# Fitting a helical minibinder to an arginine-flanked sheet

This site poses a mixed chemical problem: a binder must cover exposed hydrophobic side chains on a set of strands and a loop, while accommodating the positively charged arginines beside them. The target is a secretion system C-terminal sorting domain-containing protein from Candidatus Coatesbacteria bacterium RBG_13_66_14, possibly a single domain of it.

Target: MNFPGPRGKLALSVYPSPASGSFTVDYTLPVDGRISISLYDLSGRRVATLLDEETAAGRHELTYDASPLLPGVYLVHFDTDAGSLTRRVVVAR

Starting binder, 86 residues: RNLRRRREDRRTFVRLLREYVRENEEDAELALEAIKRIIERSREAIEEGDEEEEEDLWLEEDIEELKEILELAERILKRLRRERRQ

The two are predicted to dock like this:
């Protein structure tokens, strides 16, 4: 396990919530590595894979079009070798 | 369809939910309700003989872990209710 660099802590933020179209996933990776970002509904089904690839250390962001999803509560799961984070996002009409 | 991926997704969901409940105690009620719904749907699918619909059936091991997370969520909620009364 590598030490994270100065101020380079694993982080995840998802906004807006509620989202009525698209939402943004703002994530920080402390060291280069393979990561995944996935979206789960509360029944445990993975409804989307937003990212699954080698990613450079630093801050990143992506936008996901949630308009095909049913309204409800979803969990965004950010998984890395340095650990994982999960955030709630509410999809509205 | 892709049974291996669905089983892997369920295992991942169990792990992320345990971590989520520990790290986001204010959302323990959300996790509790989700788990109860999963357990109920899995039980109903077995009783109705719809075992061919993999989406409603969970491995016994995953159900047992979900029950452990349910107990954790209940303990967290009980503690938070005590704290709010003060």
């Amino acid at each position: 396990m590598n030490f994270p660099g100065p101020r380079g802590k694993l982080a995840l933020s998802v906004y807006p919530s509620p989202a009525s179209g698209s939402f943004t996933v703002d994530y920080t990776l402390p060291v280069d590595g393979r990561i995944s970002i996935s979206l789960y509904d509360l029944s445990g089904r993975r409804v989307a894979t937003l990212l699954d690839e080698e990613t450079a250390a630093g801050r990143h962001e992506l936008t996901y079009d949630a308009s095909p999803l049913l309204p409800g509560v979803y969990l965004v799961h950010f998984d890395t070798d340095a650990g994982s984070l999960t955030r709630r996002v509410v999809v509205a009409r | 369809r892709n049974l291996r991926r669905r089983r892997e997704d369920r295992r991942t969901f169990v792990r992320l939910l345990r971590e989520y409940v520990r790290e986001n105690e204010e959302d323990a009620e959300l996790a509790l309700e989700a788990i109860k719904r999963i357990i109920e749907r899995s039980r109903e699918a077995i009783e109705e003989g719809d075992e061919e619909e993999e989406e409603d059936l969970w491995l016994e091991e995953d159900i047992e872990e979900l029950k452990e997370i349910l107990e954790l969520a209940e303990r967290i909620l009980k503690r938070l209710r005590r704290e709010r009364r003060q």

All structures and binding effects here are computed; none is measured. Each step mutates the baseline, the best design so far.

## Step 1: glutamate 19 to alanine, aspartate 27 to tyrosine

The binder's Glu19, in helix 1, hydrogen-bonds to target Ser84, and its loop residue Asp27 forms a salt bridge with target Arg88. Predicted engagement falls sharply, so the baseline stays. Ala19 makes no lasting contact, while Tyr27 lies against Arg88 without pairing its charge. Either lost polar interaction could be responsible.

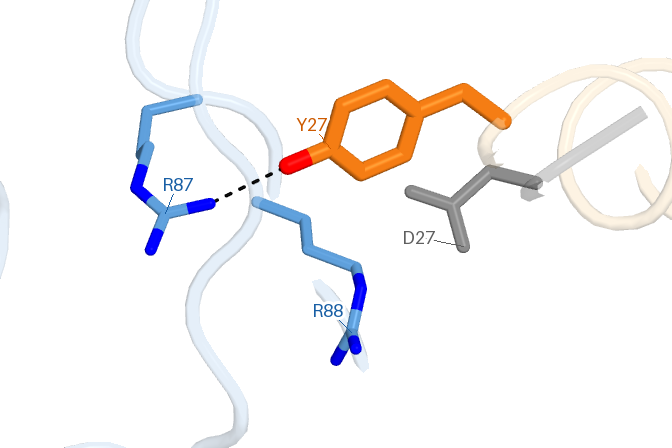
Aspartate 27 to tyrosine, with the old side chain gray, the new one orange, and target Arg87 and Arg88 blue. Only one of the repeated predictions is pictured each time, with dashes for its possible hydrogen bonds; the text counts only contacts that most of the models share.

## Step 2: phenylalanine 13 to isoleucine, aspartate 27 to glutamate

Phe13, in helix 1, covers target Tyr40, Leu42 and Gly44; Asp27 pairs with target Arg88. The prediction is much weaker binding, and the pair is dropped. The binder cannot be placed reliably, so I can only suspect the missing ring or the longer acid.

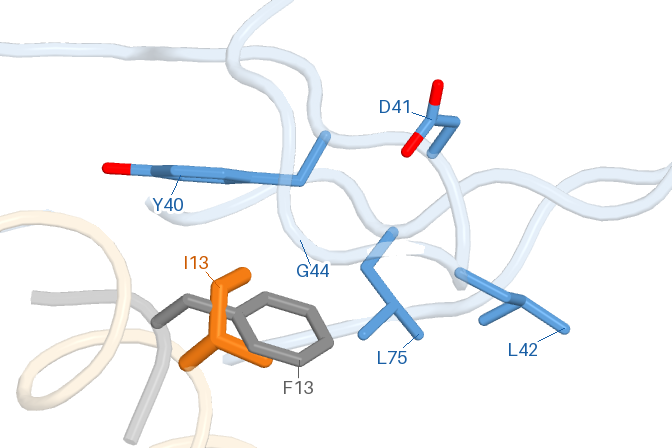
Phenylalanine 13 to isoleucine, near target Tyr40, Leu42 and Gly44.

## Step 3: aspartate 9 to serine, phenylalanine 13 to leucine

Asp9 forms a salt bridge with target Arg46, one helical turn from the Phe13 ring. Once both mutations are in, expected affinity is far lower, and neither is kept. No dependable binding geometry emerges. Serine lacks the charge and leucine the flat aromatic face; both may matter.

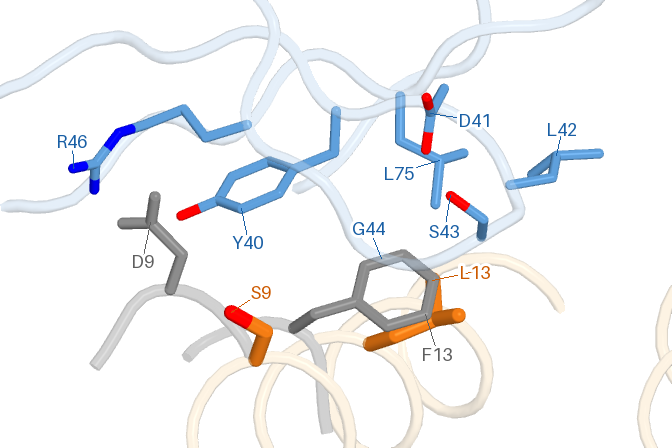
Aspartate 9 to serine and phenylalanine 13 to leucine, near target Tyr40, Leu42 and Arg46.

## Step 4: arginine 5 to lysine, leucine 16 to lysine

In helix 1, Arg5 sits near the like-charged target Arg46, and Leu16 rests on target Tyr40 and His77. The combination is modelled as strongly unfavorable and is discarded. Its placement is uncertain, but position 5 keeps its charge, so burying Lys16 seems the likelier cost.

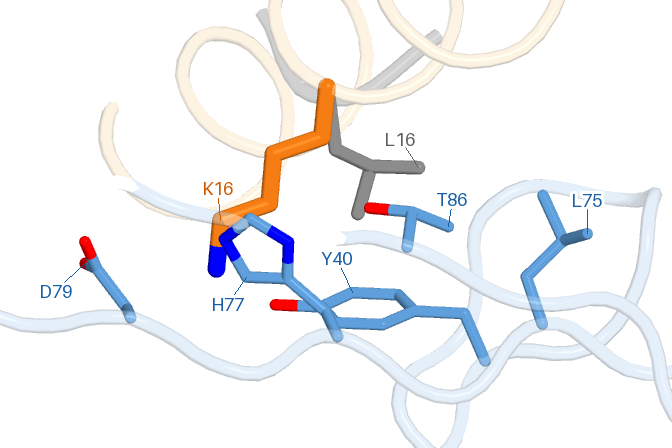
Leucine 16 to lysine, laid onto the baseline pose beside target Tyr40, Leu75 and His77.

## Step 5: arginine 10 to tyrosine, phenylalanine 13 to leucine

Arg10, in helix 1, has no consistent partner, whereas Phe13 lies across target Tyr40, Leu42 and Gly44. The binder is predicted to hold far less tightly, and the baseline stands. Its orientation is unresolved, as in both earlier replacements of Phe13, which points toward the ring.

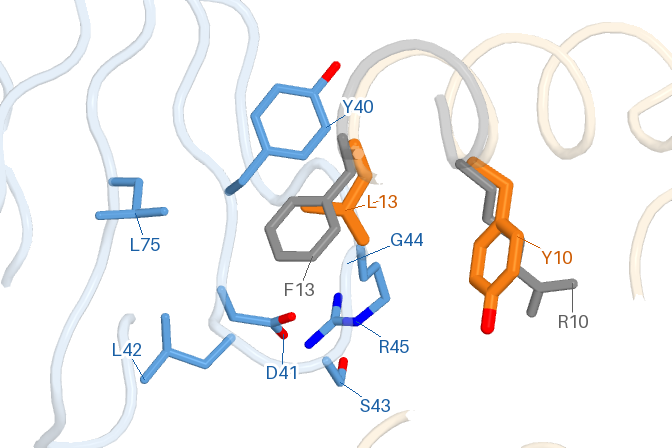
Arginine 10 to tyrosine and phenylalanine 13 to leucine, overlaid on the baseline pose near target Tyr40, Gly44 and Arg45.

## Step 6: arginine 5 to tyrosine, glutamate 55 to leucine

Arg5 neighbors target Arg46; Glu55, in a binder loop, makes no stable contact. Computed engagement is reduced, so neither mutation stays. Tyr5 finds no partner and Leu55 only grazes target Arg45. Losing an acid near these arginines may outweigh any relief of repulsion.

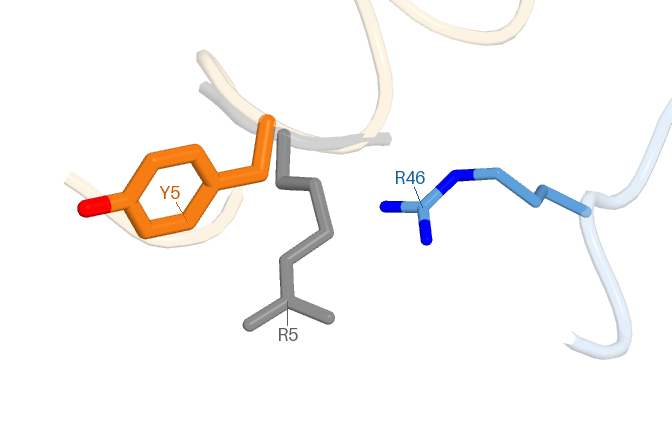
Arginine 5 to tyrosine, with target Arg46.

## Step 7: glutamate 19 to methionine, aspartate 27 to proline

These binder acids engage target Ser84 and Arg88, respectively. Binding is predicted to weaken greatly, leaving the baseline unchanged. There is no trustworthy complex to inspect, but neither replacement can reproduce the acid's chemistry, and proline may also distort the loop.

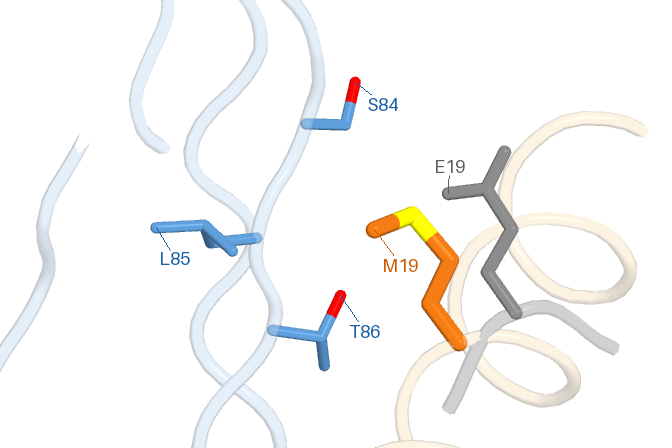
Glutamate 19 to methionine, near target Ser84, Leu85 and Thr86.

## Step 8: leucine 17 to tyrosine, tyrosine 20 to phenylalanine

In helix 1, Leu17 brushes target Leu75, while Tyr20 lies over target Leu75, Thr86 and Arg87. With both changed, expected affinity drops steeply, and the pair is set aside. The model settles on no clear arrangement. Crowding at position 17 and the lost hydroxyl at 20 are both plausible causes.

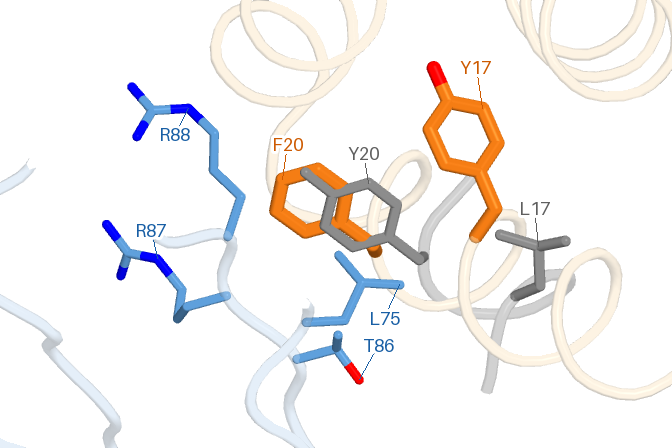
Leucine 17 to tyrosine and tyrosine 20 to phenylalanine, near target Leu75, Thr86 and Arg87.

## Step 9: aspartate 27 to glutamate, isoleucine 38 to tyrosine

Asp27 pairs with target Arg88, and Ile38, in helix 2, meets target Ser43. This combination is computed to be very unfavorable and is not retained. The docking is uncertain; perhaps one or both larger side chains fit poorly.

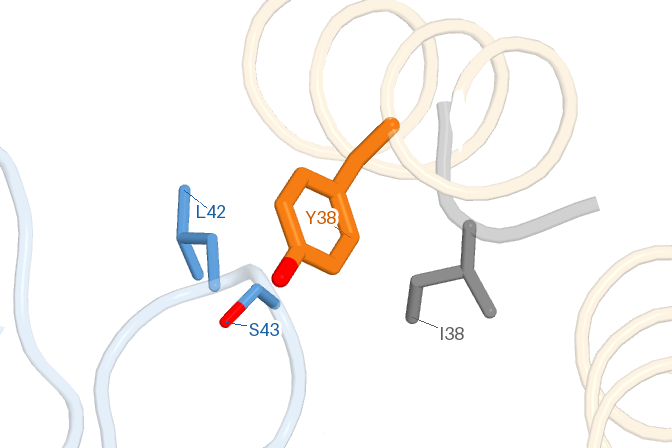
Isoleucine 38 to tyrosine, superimposed on the baseline pose near target Leu42 and Ser43.

## Step 10: leucine 16 to glutamine, glutamate 23 to methionine

Leu16 contacts target Tyr40 and His77; Glu23, further along helix 1, skims target Leu85. The modelled binder holds much less tightly, so the baseline remains. No reliable placement results. As with lysine, a polar group at position 16 probably suits this patch badly.

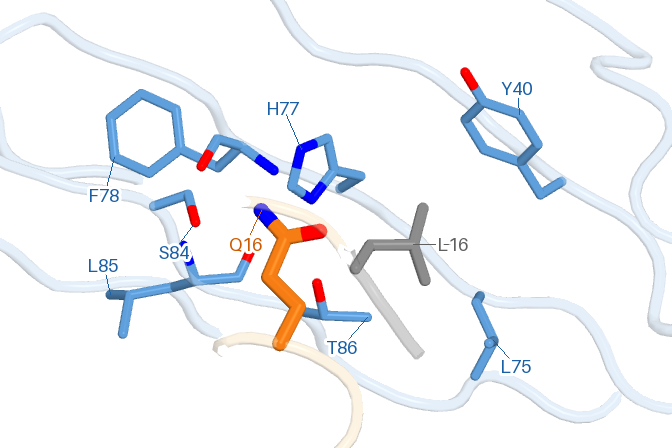
Leucine 16 to glutamine, laid onto the baseline pose near target Tyr40, His77 and Thr86.

## Step 11: aspartate 9 to glutamine, isoleucine 38 to leucine

Asp9 pairs with target Arg46, and Ile38 leans on target Ser43. Predicted engagement is greatly reduced, and both mutations are dropped. Leu38 still meets Ser43, but Gln9 only brushes target Tyr40 and Arg46, and binder Trp58 leaves target Gly44. The lost salt bridge is my main suspect.

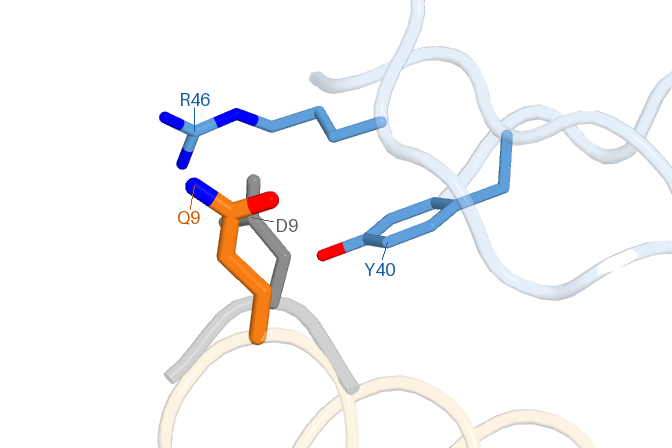
Aspartate 9 to glutamine, with target Tyr40 and Arg46.

## Step 12: leucine 30 to isoleucine, alanine 34 to valine

Both helix 2 residues touch target Leu42, and Leu30 also reaches target Val73 and Arg88. The prediction is far weaker binding, so the baseline holds. Val34 keeps Leu42, but Ile30 retains only Arg88, and binder Ile38 and Trp58 lose the target loop. Binder Phe13 gains target Leu75, and binder Asn24 hydrogen-bonds to the backbone of target Thr86. Branching close to the backbone may tilt the binder away from the loop.

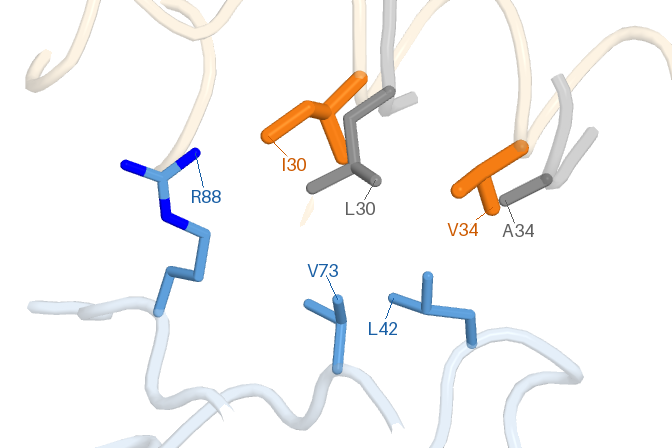
Leucine 30 to isoleucine and alanine 34 to valine, with target Leu42, Val73 and Arg88.

## Step 13: leucine 16 to isoleucine, glutamate 53 to serine

Leu16 sits against target Tyr40 and His77; Glu53, in a binder loop, has no regular partner. Once both mutations are in, expected affinity is higher, and this becomes the baseline. Ile16 keeps both contacts and adds target Thr86, while Ser53 remains unengaged. Broader nonpolar packing is a reasonable explanation, although the two effects are not separated.

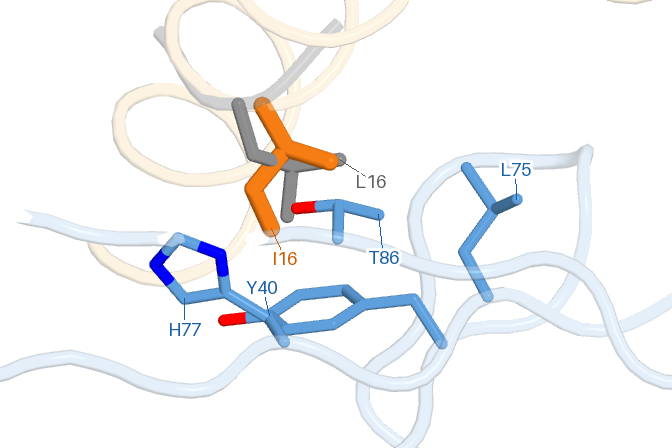
Leucine 16 to isoleucine, with target Tyr40, Leu75, His77 and Thr86.

## Step 14: tyrosine 20 to phenylalanine, arginine 84 to asparagine

Tyr20 covers target Leu75, Thr86 and Arg87; binder Arg84, in helix 3, makes no persistent contact. The pair is modelled as unfavorable and is not kept. Phe20 trades target Arg87 for Arg88, and Asn84 stays unengaged. The hydroxyl may help seat the ring, or asparagine may destabilize its helix.

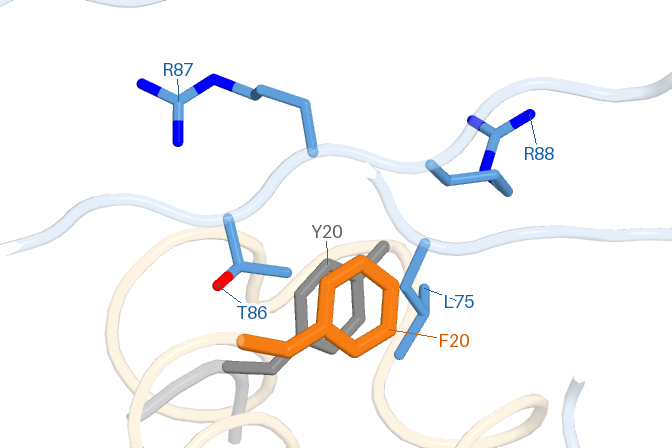
Tyrosine 20 to phenylalanine, with target Leu75, Thr86, Arg87 and Arg88.

## Step 15: phenylalanine 13 to threonine, glutamate 55 to glutamine

Phe13 still spans target Tyr40, Leu42 and Gly44, and Glu55 has no fixed partner. The binder is predicted to grip far less tightly, and the baseline stays. Its position is again undetermined; threonine is probably too small and polar to replace the ring.

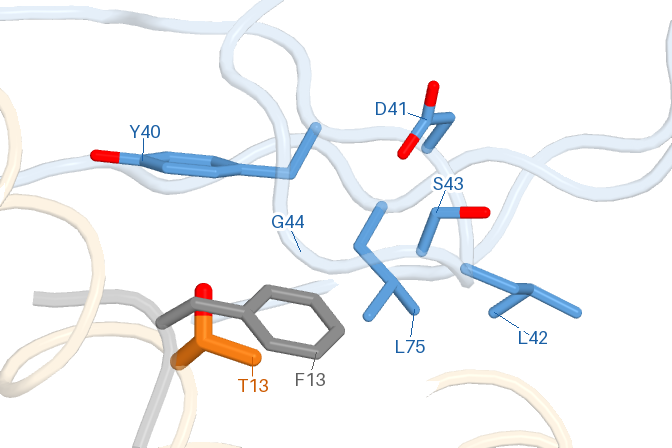
Phenylalanine 13 to threonine, near target Tyr40, Leu42 and Gly44.

## Step 16: alanine 31 to isoleucine, serine 42 to lysine

Neither of these helix 2 residues consistently touches the target. Predicted engagement improves, and both mutations join the baseline. The new side chains make no lasting target contact either. However, binder Arg10 now lies against target Gly44 and Arg45 and hydrogen-bonds to the Gly44 backbone, while binder Leu30 loses target Arg88. The effect looks indirect, and the contacts do not reveal which mutation causes it.

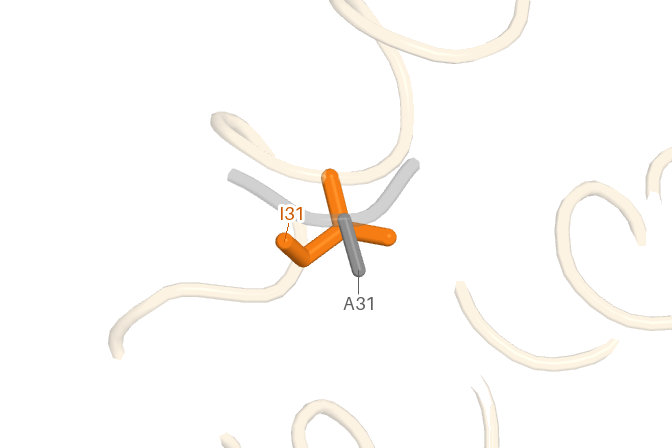
Alanine 31 to isoleucine, with no target residue close enough to draw.

## What this target wants

The best predicted design carries leucine 16 to isoleucine, alanine 31 to isoleucine, serine 42 to lysine and glutamate 53 to serine.

Final binder: RNLRRRREDRRTFVRILREYVRENEEDAELILEAIKRIIERKREAIEEGDEESEEDLWLEEDIEELKEILELAERILKRLRRERRQ

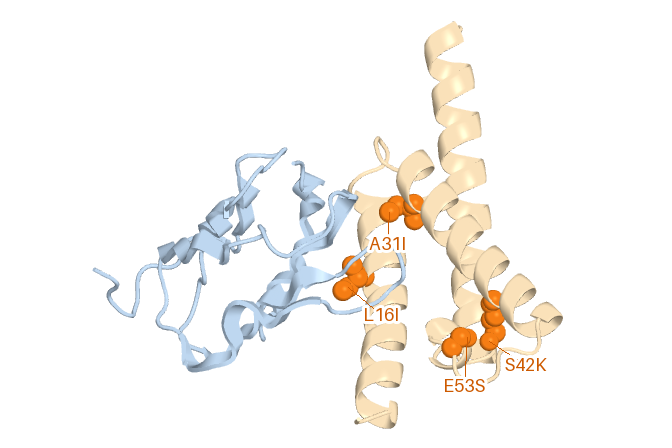
The final complex, with the target pale blue, the binder pale orange and the mutated side chains as orange spheres.

The final interface is confidently modelled, but every step pairs two mutations, so preferences at single positions are inferences.

The predictions favor a hydrophobic stripe along binder helix 1: Phe13 over target Tyr40 and the adjoining loop, Ile16 against target Tyr40, His77 and Thr86, and Tyr20 over target Leu75. Binder Leu30, a small Ala34, Ile38 and Trp58 complete the cover of the target loop. Around this core they favor short acids, binder Asp9 and Asp27, opposite target Arg46 and Arg88, with hydrogen bonds from binder Glu19 and Arg10.

They disfavor replacing the ring at binder position 13, putting polar groups at 16, removing the flanking acids, or adding branches near the backbone at 30 and 34 together.